A protein surface that combines exposed leucines, a proline-rich loop, a strand and scattered charges poses a mixed chemical problem: a binder has to cover greasy side chains while leaving polar groups with a partner or with access to water. Here that surface belongs to an Actinomycetota protein, the antitoxin Xre/MbcA/ParS-like toxin-binding domain-containing protein.

The target sequence, which may be one domain of it: MTPAPPPPEGRLLVGPFLTEREFERRVHAPRGSVRDHAFLLRIDGLLSLEPVYPVFQLDGDVVRADMAWLVTLLKKTMSDLDACDWVYRHSDSLAGLTPIEWLNRSLSLEEAARAIPHG

The starting minibinder, 87 residues long: MDKERYIRVVRRYLKDFDNYEFASANDEGVLLLIKSDDLDEAEREALRMLRVVRRKAREDGLGFIVRIRVVDKDGEGVAFILRVRAR

Structure prediction before any mutation:
């Protein structure tokens, strides 16, 4: 089987993203309770604007367990911004899929973890 | 590059779109705002705008950030962020 070539969009962060207040409301969490978690991506300092949280971490109003696990691994070696950038990029190690697409297709979480760039 | 140049460049790239406004700009890029009663359509439009920006910025070799915030009348919504690296 020949893997699909990666799309030319490899340097695009896309979205959607939520502000911290919007994220808290979506997951029914108390104000201030979602920051500084190893299992969540929180992008701060971009354009000197308020922090944002990628929606891809959610399944409806619940934090996704698969993405949370993968995020925990990513954040051991990289910043939240770098981790988010990687999750949006097509990967040859994942047959040209992004990690988001890979997980959305319920493909091997262990293979996604092996595709994480080491520092 | 100064913020005024980013505004001019993005306005040029998005000349065929008229549903947005500039909310702010700095030395990293621009924030655009779309207010809409139909968030699903506005989100699709934001994605179309970012595809145009990515293509034209790539052709010009420019690097910068565009953030588009899409909100309804109550101020609820989402954001989309394009980060293009200069080459």
């Amino acid at each position: 089987m020949t893997p699909a070539p990666p799309p030319p969009e490899g340097r695009l962060l896309v979205g959607p993203f939520l502000t911290e207040r919007e994220f808290e409301r979506r997951v029914h969490a108390p104000r201030g309770s979602v920051r500084d978690h190893a299992f969540l991506l929180r992008i701060d300092g971009l354009l000197s604007l308020e922090p944002v949280y990628p929606v891809f971490q959610l399944d409806g109003d619940v934090v996704r367990a698969d993405m949370a696990w993968l995020v925990t691994l990513l954040k051991k070696t990289m910043s939240d911004l770098d981790a988010c950038d990687w999750v949006y990029r097509h990967s040859d190690s994942l047959a040209g899929l992004t990690p988001i697409e890979w997980l959305n297709r319920s493909l091997s979480l262990e293979e996604a973890a092996r595709a994480i760039p080491h520092g | 590059m100064d913020k005024e140049r980013y505004i001019r460049v993005v306005r040029r790239y998005l000349k065929d779109f008229d549903n947005y406004e500039f909310a702010s700009a700095n030395d990293e890029g621009v924030l655009l705002l779309i207010k809409s009663d139909d968030l699903d359509e506005a989100e699709r439009e934001a994605l179309r705008m970012l595809r145009v920006v990515r293509r034209k910025a790539r052709e010009d070799g420019l690097g910068f950030i565009v953030r588009i915030r899409v909100v309804d009348k109550d101020g609820e919504g989402v954001a989309f962020i394009l980060r293009v690296r200069a080459r």

All structures here are computed, so every effect on binding is a prediction rather than a measurement. Each design is compared with the parent sequence, meaning the best so far, and its substitutions, always in the binder, carry forward only where stated.

Is A79→Y a favourable change for binding the target?

Prediction: Neutral, neither favourable nor harmful. In the binder's fourth strand, A79 makes a backbone hydrogen bond with target F17. Tyrosine keeps it, lies against target T19 and V52, and hydrogen-bonds to target E50. The added contacts bring no clear benefit, and the parent sequence stays.

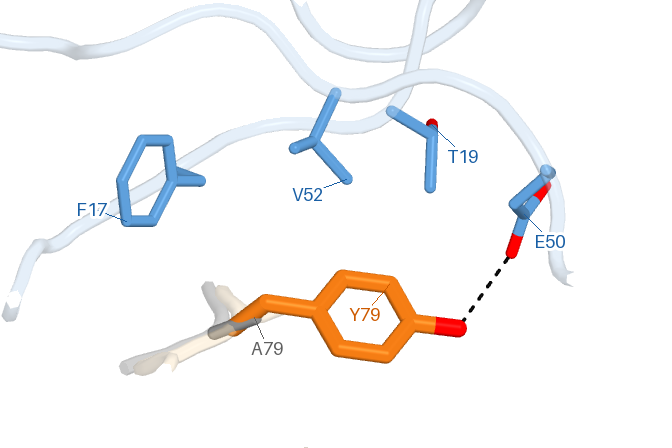
A79→Y beside target F17, T19, E50 and V52, with the old side chain gray, the new one orange and target residues blue. Dashes in these pictures mark polar contacts in a single prediction; a bond that most other predictions lack is treated as absent in the text.

Which better describes the V30→I design: a stronger binder than the parent sequence, or a weaker one?

Prediction: A weaker one. Either side chain, in the second strand, only grazes target L47. However, binder E28 and I65 lose their packing against that leucine, and binder R54 against target L12. The extra methyl group may act indirectly, by nudging its neighbours.

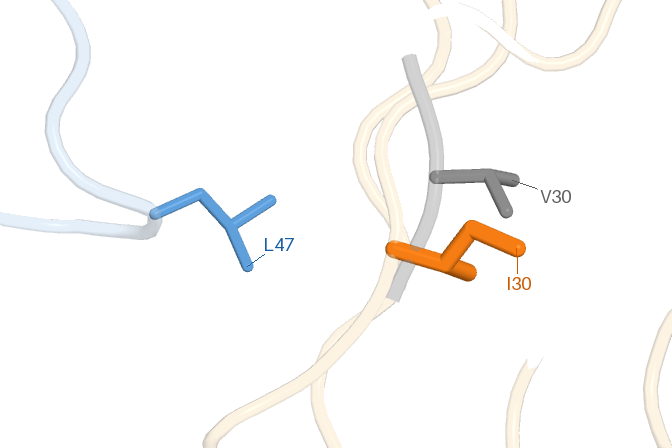
V30→I shown with target L47.

I need a binder at least as good as the parent sequence. Does F80→I clear that bar?

Prediction: No, it falls short. F80, in the fourth strand, covers target V14, G15 and P16. Isoleucine merely brushes target L13, and binder I81 loses its backbone hydrogen bond with target V14. A flat ring probably suits this glycine-proline stretch better than a branched chain.

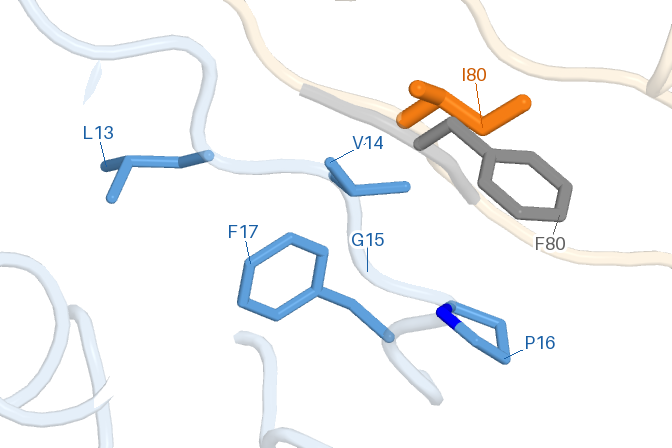
F80→I alongside target residues L13 through F17.

How would you describe the impact of I81→V on binding?

Prediction: Negative, most likely. Both fourth-strand residues contact target L13, F17 and L46 and pair with the backbone of target V14. The unchanged partners leave the loss unexplained, though the smaller valine may fill the space less snugly.

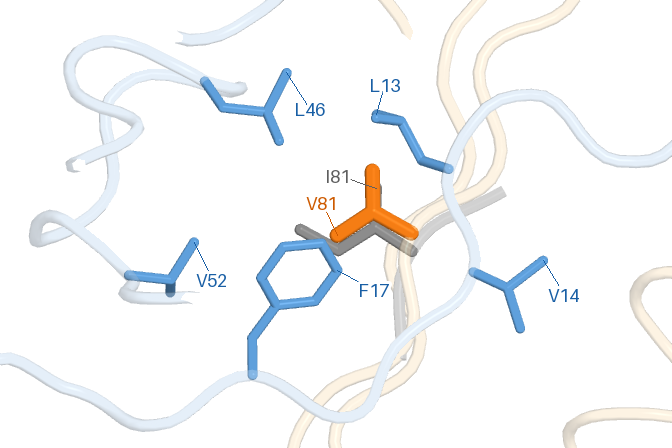
I81→V among target L13, V14, F17, L46 and V52.

Is the design with binder L47→F a stronger binder than the parent sequence?

Prediction: No, weaker. This leucine, in the binder's second helix, hardly reaches target V14, whereas phenylalanine rests on target L13. The new contact does not explain the decline; perhaps the ring crowds the binder's own core.

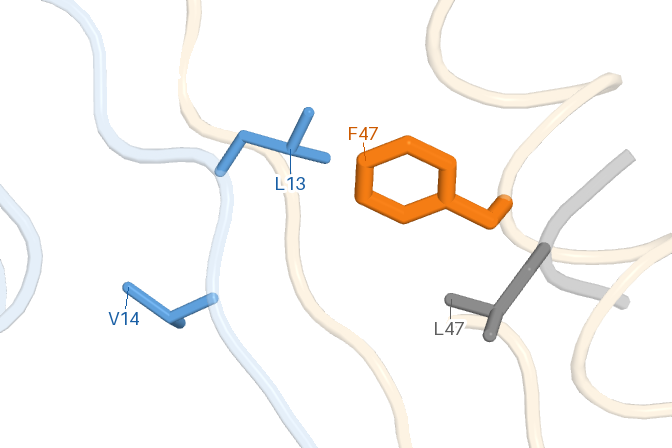
Binder L47→F with target L13 and V14.

How does binding shift, if at all, with R83→S?

Prediction: It shifts downward. R83, in the fourth strand, lightly touches target R11, L12, L13, L81 and D85. Serine forms a backbone hydrogen bond with target R11, while binder I81 switches its backbone partner from target V14 to L13. This suggests that the strand slips into a less favourable alignment.

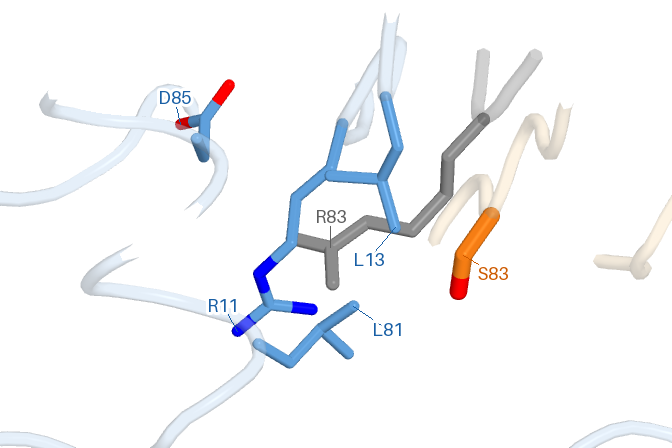
R83→S with target R11, L13, L81 and D85.

Could you say whether R83→W is a favourable change for binding?

Prediction: No, strongly unfavourable. Arginine's light contacts give way to a complex that cannot be modelled with confidence, so there are no reliable new contacts to interpret. With serine also worse, this position may prefer a long, flexible, positive side chain.

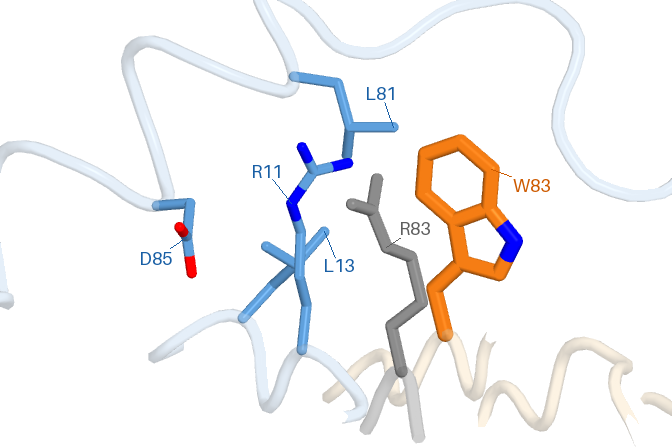
R83→W with target R11, L13, L81 and D85.

Does R58→W make a stronger binder than the parent sequence, or a weaker one?

Prediction: A stronger binder. R58, in the second helix, scarcely meets target P8. Tryptophan lies along target P5, P6, P7 and P8 and hydrogen-bonds to the backbone of the first two. Binder R83 also gains a backbone bond with target L12. Proline rings stack well on aromatic faces, which plausibly explains the gain. W58 joins the parent sequence.

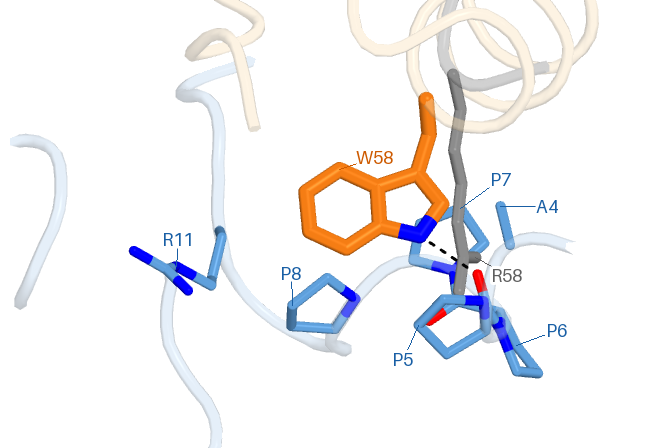
R58→W beside target A4, P5 through P8, and R11.

Does the E28→Y design at least match the parent sequence?

Prediction: No, it falls far short. From a binder loop, E28 both nestles against target L47 and hydrogen-bonds to its backbone. Tyrosine retains only a glancing contact, and the bond between binder R83 and target L12 disappears. The bulky ring seems unable to reproduce glutamate's fit.

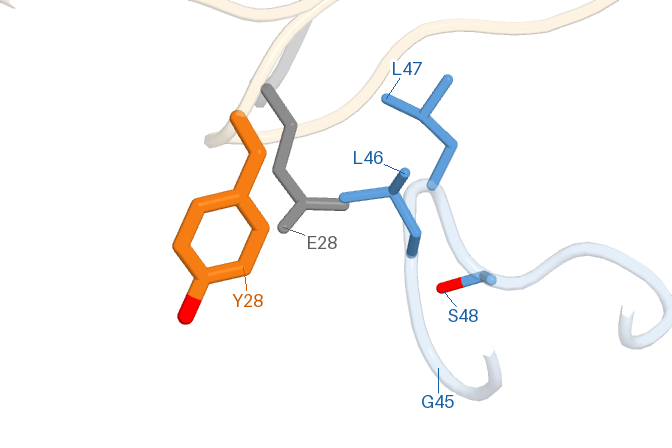
E28→Y beside target G45, L46, L47 and S48.

What is the impact of E28→N together with R54→A?

Prediction: Strongly negative, most likely. The shorter asparagine gives up glutamate's hydrogen bond and packing at target L47. In the second helix, R54 leans on target P7 and L12 and bonds to the backbone of target P8, while alanine only skims L12. Either loss could matter, and this design cannot separate them.

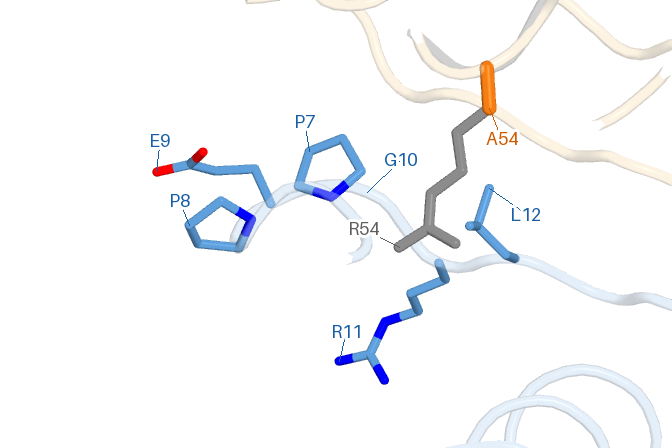
R54→A with target residues P7 through L12.

Is the design combining A79→Y and V84→L a stronger binder than the parent sequence?

Prediction: Yes, stronger. Tyrosine again adds contacts with target T19, E50 and V52. Further along the strand, V84 grazes target L12, whereas leucine has no lasting target contact. Binder R83 gains a salt bridge with target D85, and binder R67 a hydrogen bond to the backbone of target L46. Tyrosine alone is neutral in an earlier parent sequence and leucine is untested alone, so the credit belongs to the pair. Both carry forward.

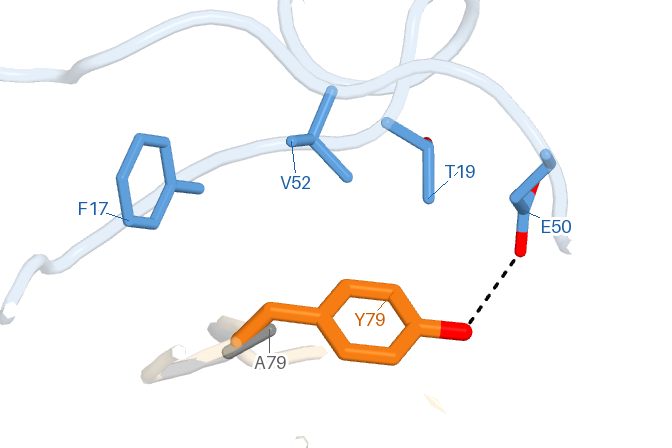
A79→Y in the paired design, with target F17, T19, E50 and V52.

Can you tell me how binding shifts, if at all, with Y79→D?

Prediction: It doesn't shift appreciably. Aspartate keeps the backbone bond with target F17, sheds tyrosine's side-chain contacts and sits near the like charge of target E22. Binder R69 moves its salt bridge from target E22 to E50, possibly compensating. The backbone seems to matter more here than the side chain. The parent sequence keeps Y79.

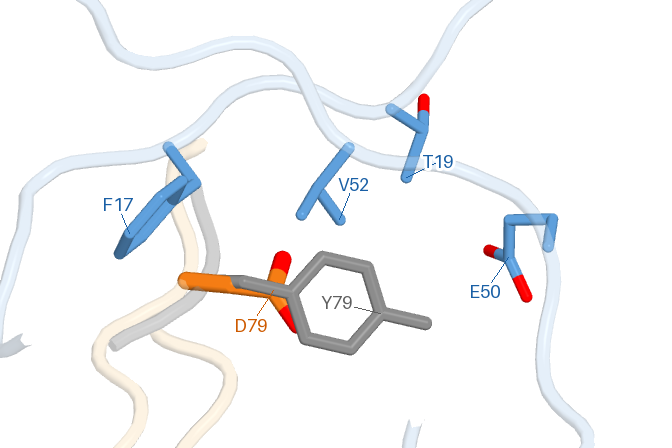
Y79→D with target F17, T19, E50 and V52.

Is L84→D a favourable change for binding the target?

Prediction: No, highly unfavourable. Neither residue makes a persistent target contact, although binder R67 loses its hydrogen bonds to the backbone of target L46 and E50. Aspartate is charged and a poor strand former, so it may unsettle the fold that presents the fourth strand.

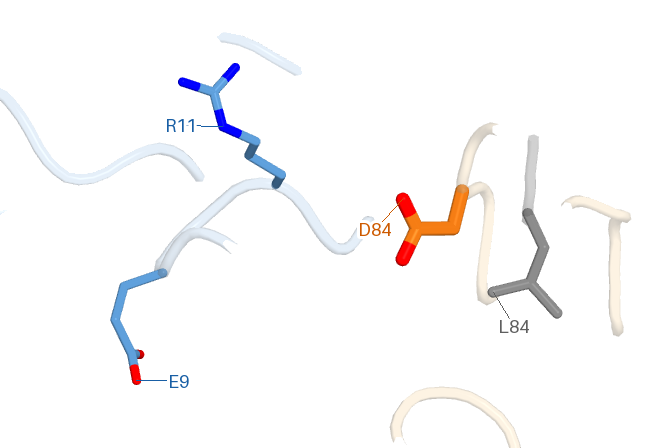
L84→D with target E9 and R11.

Which better describes the R67→A design: stronger than the parent sequence, or weaker?

Prediction: A much stronger binder. R67, in the third strand, bonds to the backbone of target L46 and E50 and presses on target L47 and L49. Alanine hardly touches those two leucines. Meanwhile, binder N26 trades its bond to the backbone of target L47 for one to target S48, the backbone of binder G77 bonds to target E22, and binder Y79 reaches target L49. Removing a bulky charge that is costly to bury may let this greasy target loop settle. A67 enters the parent sequence.

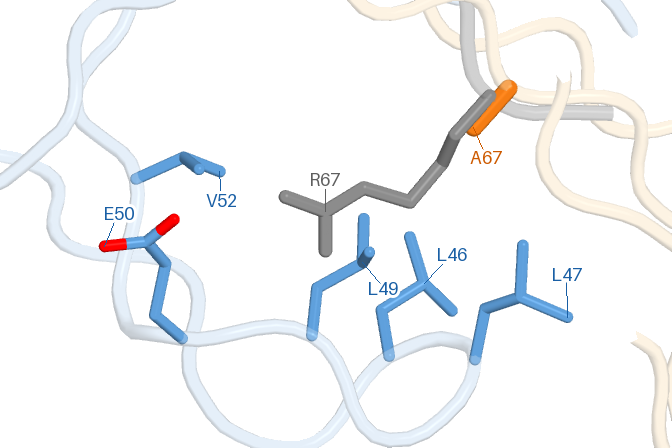
R67→A beside target L46, L47, L49, E50 and V52.

I need binding at least as good as the parent sequence's. Does E28→R with E76→T clear that bar?

Prediction: No, it falls short. Arginine loses glutamate's hold on target L47, only skirting it and target G45. In another binder loop, threonine removes a like-charge encounter with target E22 but also a salt bridge with target R25. Binder N26 loses its bond to target S48 too. Neither substitution can be blamed alone.

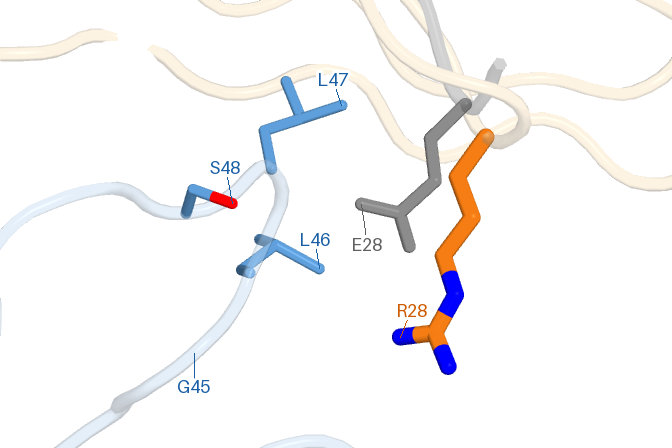
E28→R beside target G45, L46, L47 and S48.

How would you describe the impact of I81→Y together with R85→Y?

Prediction: Strongly negative, most likely. Y81 keeps isoleucine's backbone bond and its contacts with target F17 and L46, adding packing against target V14 and L81. In a binder loop, R85 rests on target R11, whereas tyrosine just brushes target D85 and R89. Binder N26, E28 and F80 all lose contacts, perhaps because a ring at 81 wedges the surfaces apart, but the two effects are not separated.

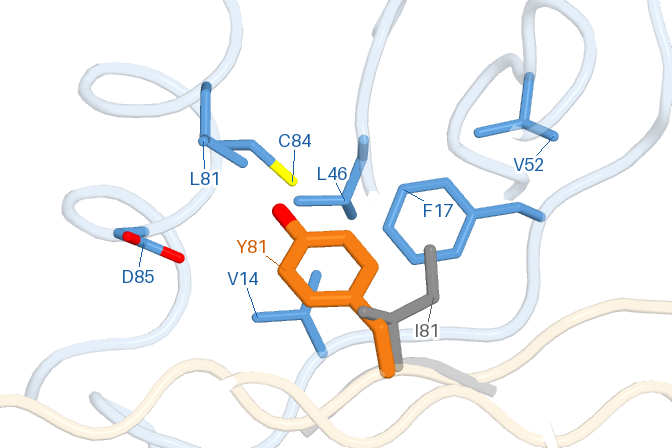
I81→Y among target V14, F17, L46, V52 and L81.

The best design overall carries R58→W, R67→A, A79→Y and V84→L. It is predicted to bind far better than the start, with a confidently modelled interface.

Its sequence: MDKERYIRVVRRYLKDFDNYEFASANDEGVLLLIKSDDLDEAEREALRMLRVVRRKAWEDGLGFIVAIRVVDKDGEGVYFILRLRAR

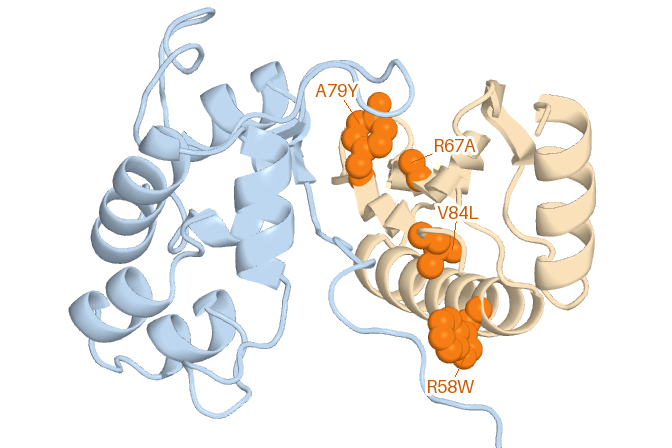
The final complex, with the target pale blue, the binder pale orange and side chains that differ from the start as orange spheres.

The predictions favour a binder whose fourth strand pairs with the backbone of target L12, V14 and F17. Along that strand, they prefer an aromatic ring at 80, isoleucine's size at 81, arginine at 83 and a hydrophobic residue at 84, while 79 is tolerant. On the second helix, they favour tryptophan at 58 against the target's prolines, with binder R54 alongside. Facing the target's leucine-rich loop, they favour a small side chain at 67 and glutamate at 28, although only the tyrosine replacement at 28 is tested alone.

The models argue against aspartate at binder position 84, extra bulk at binder positions 30 and 47, and changes that shift the backbone pairing. They also caution against judging by added contacts: a side chain can touch more of the target to no benefit, and trimming one can greatly improve predicted binding.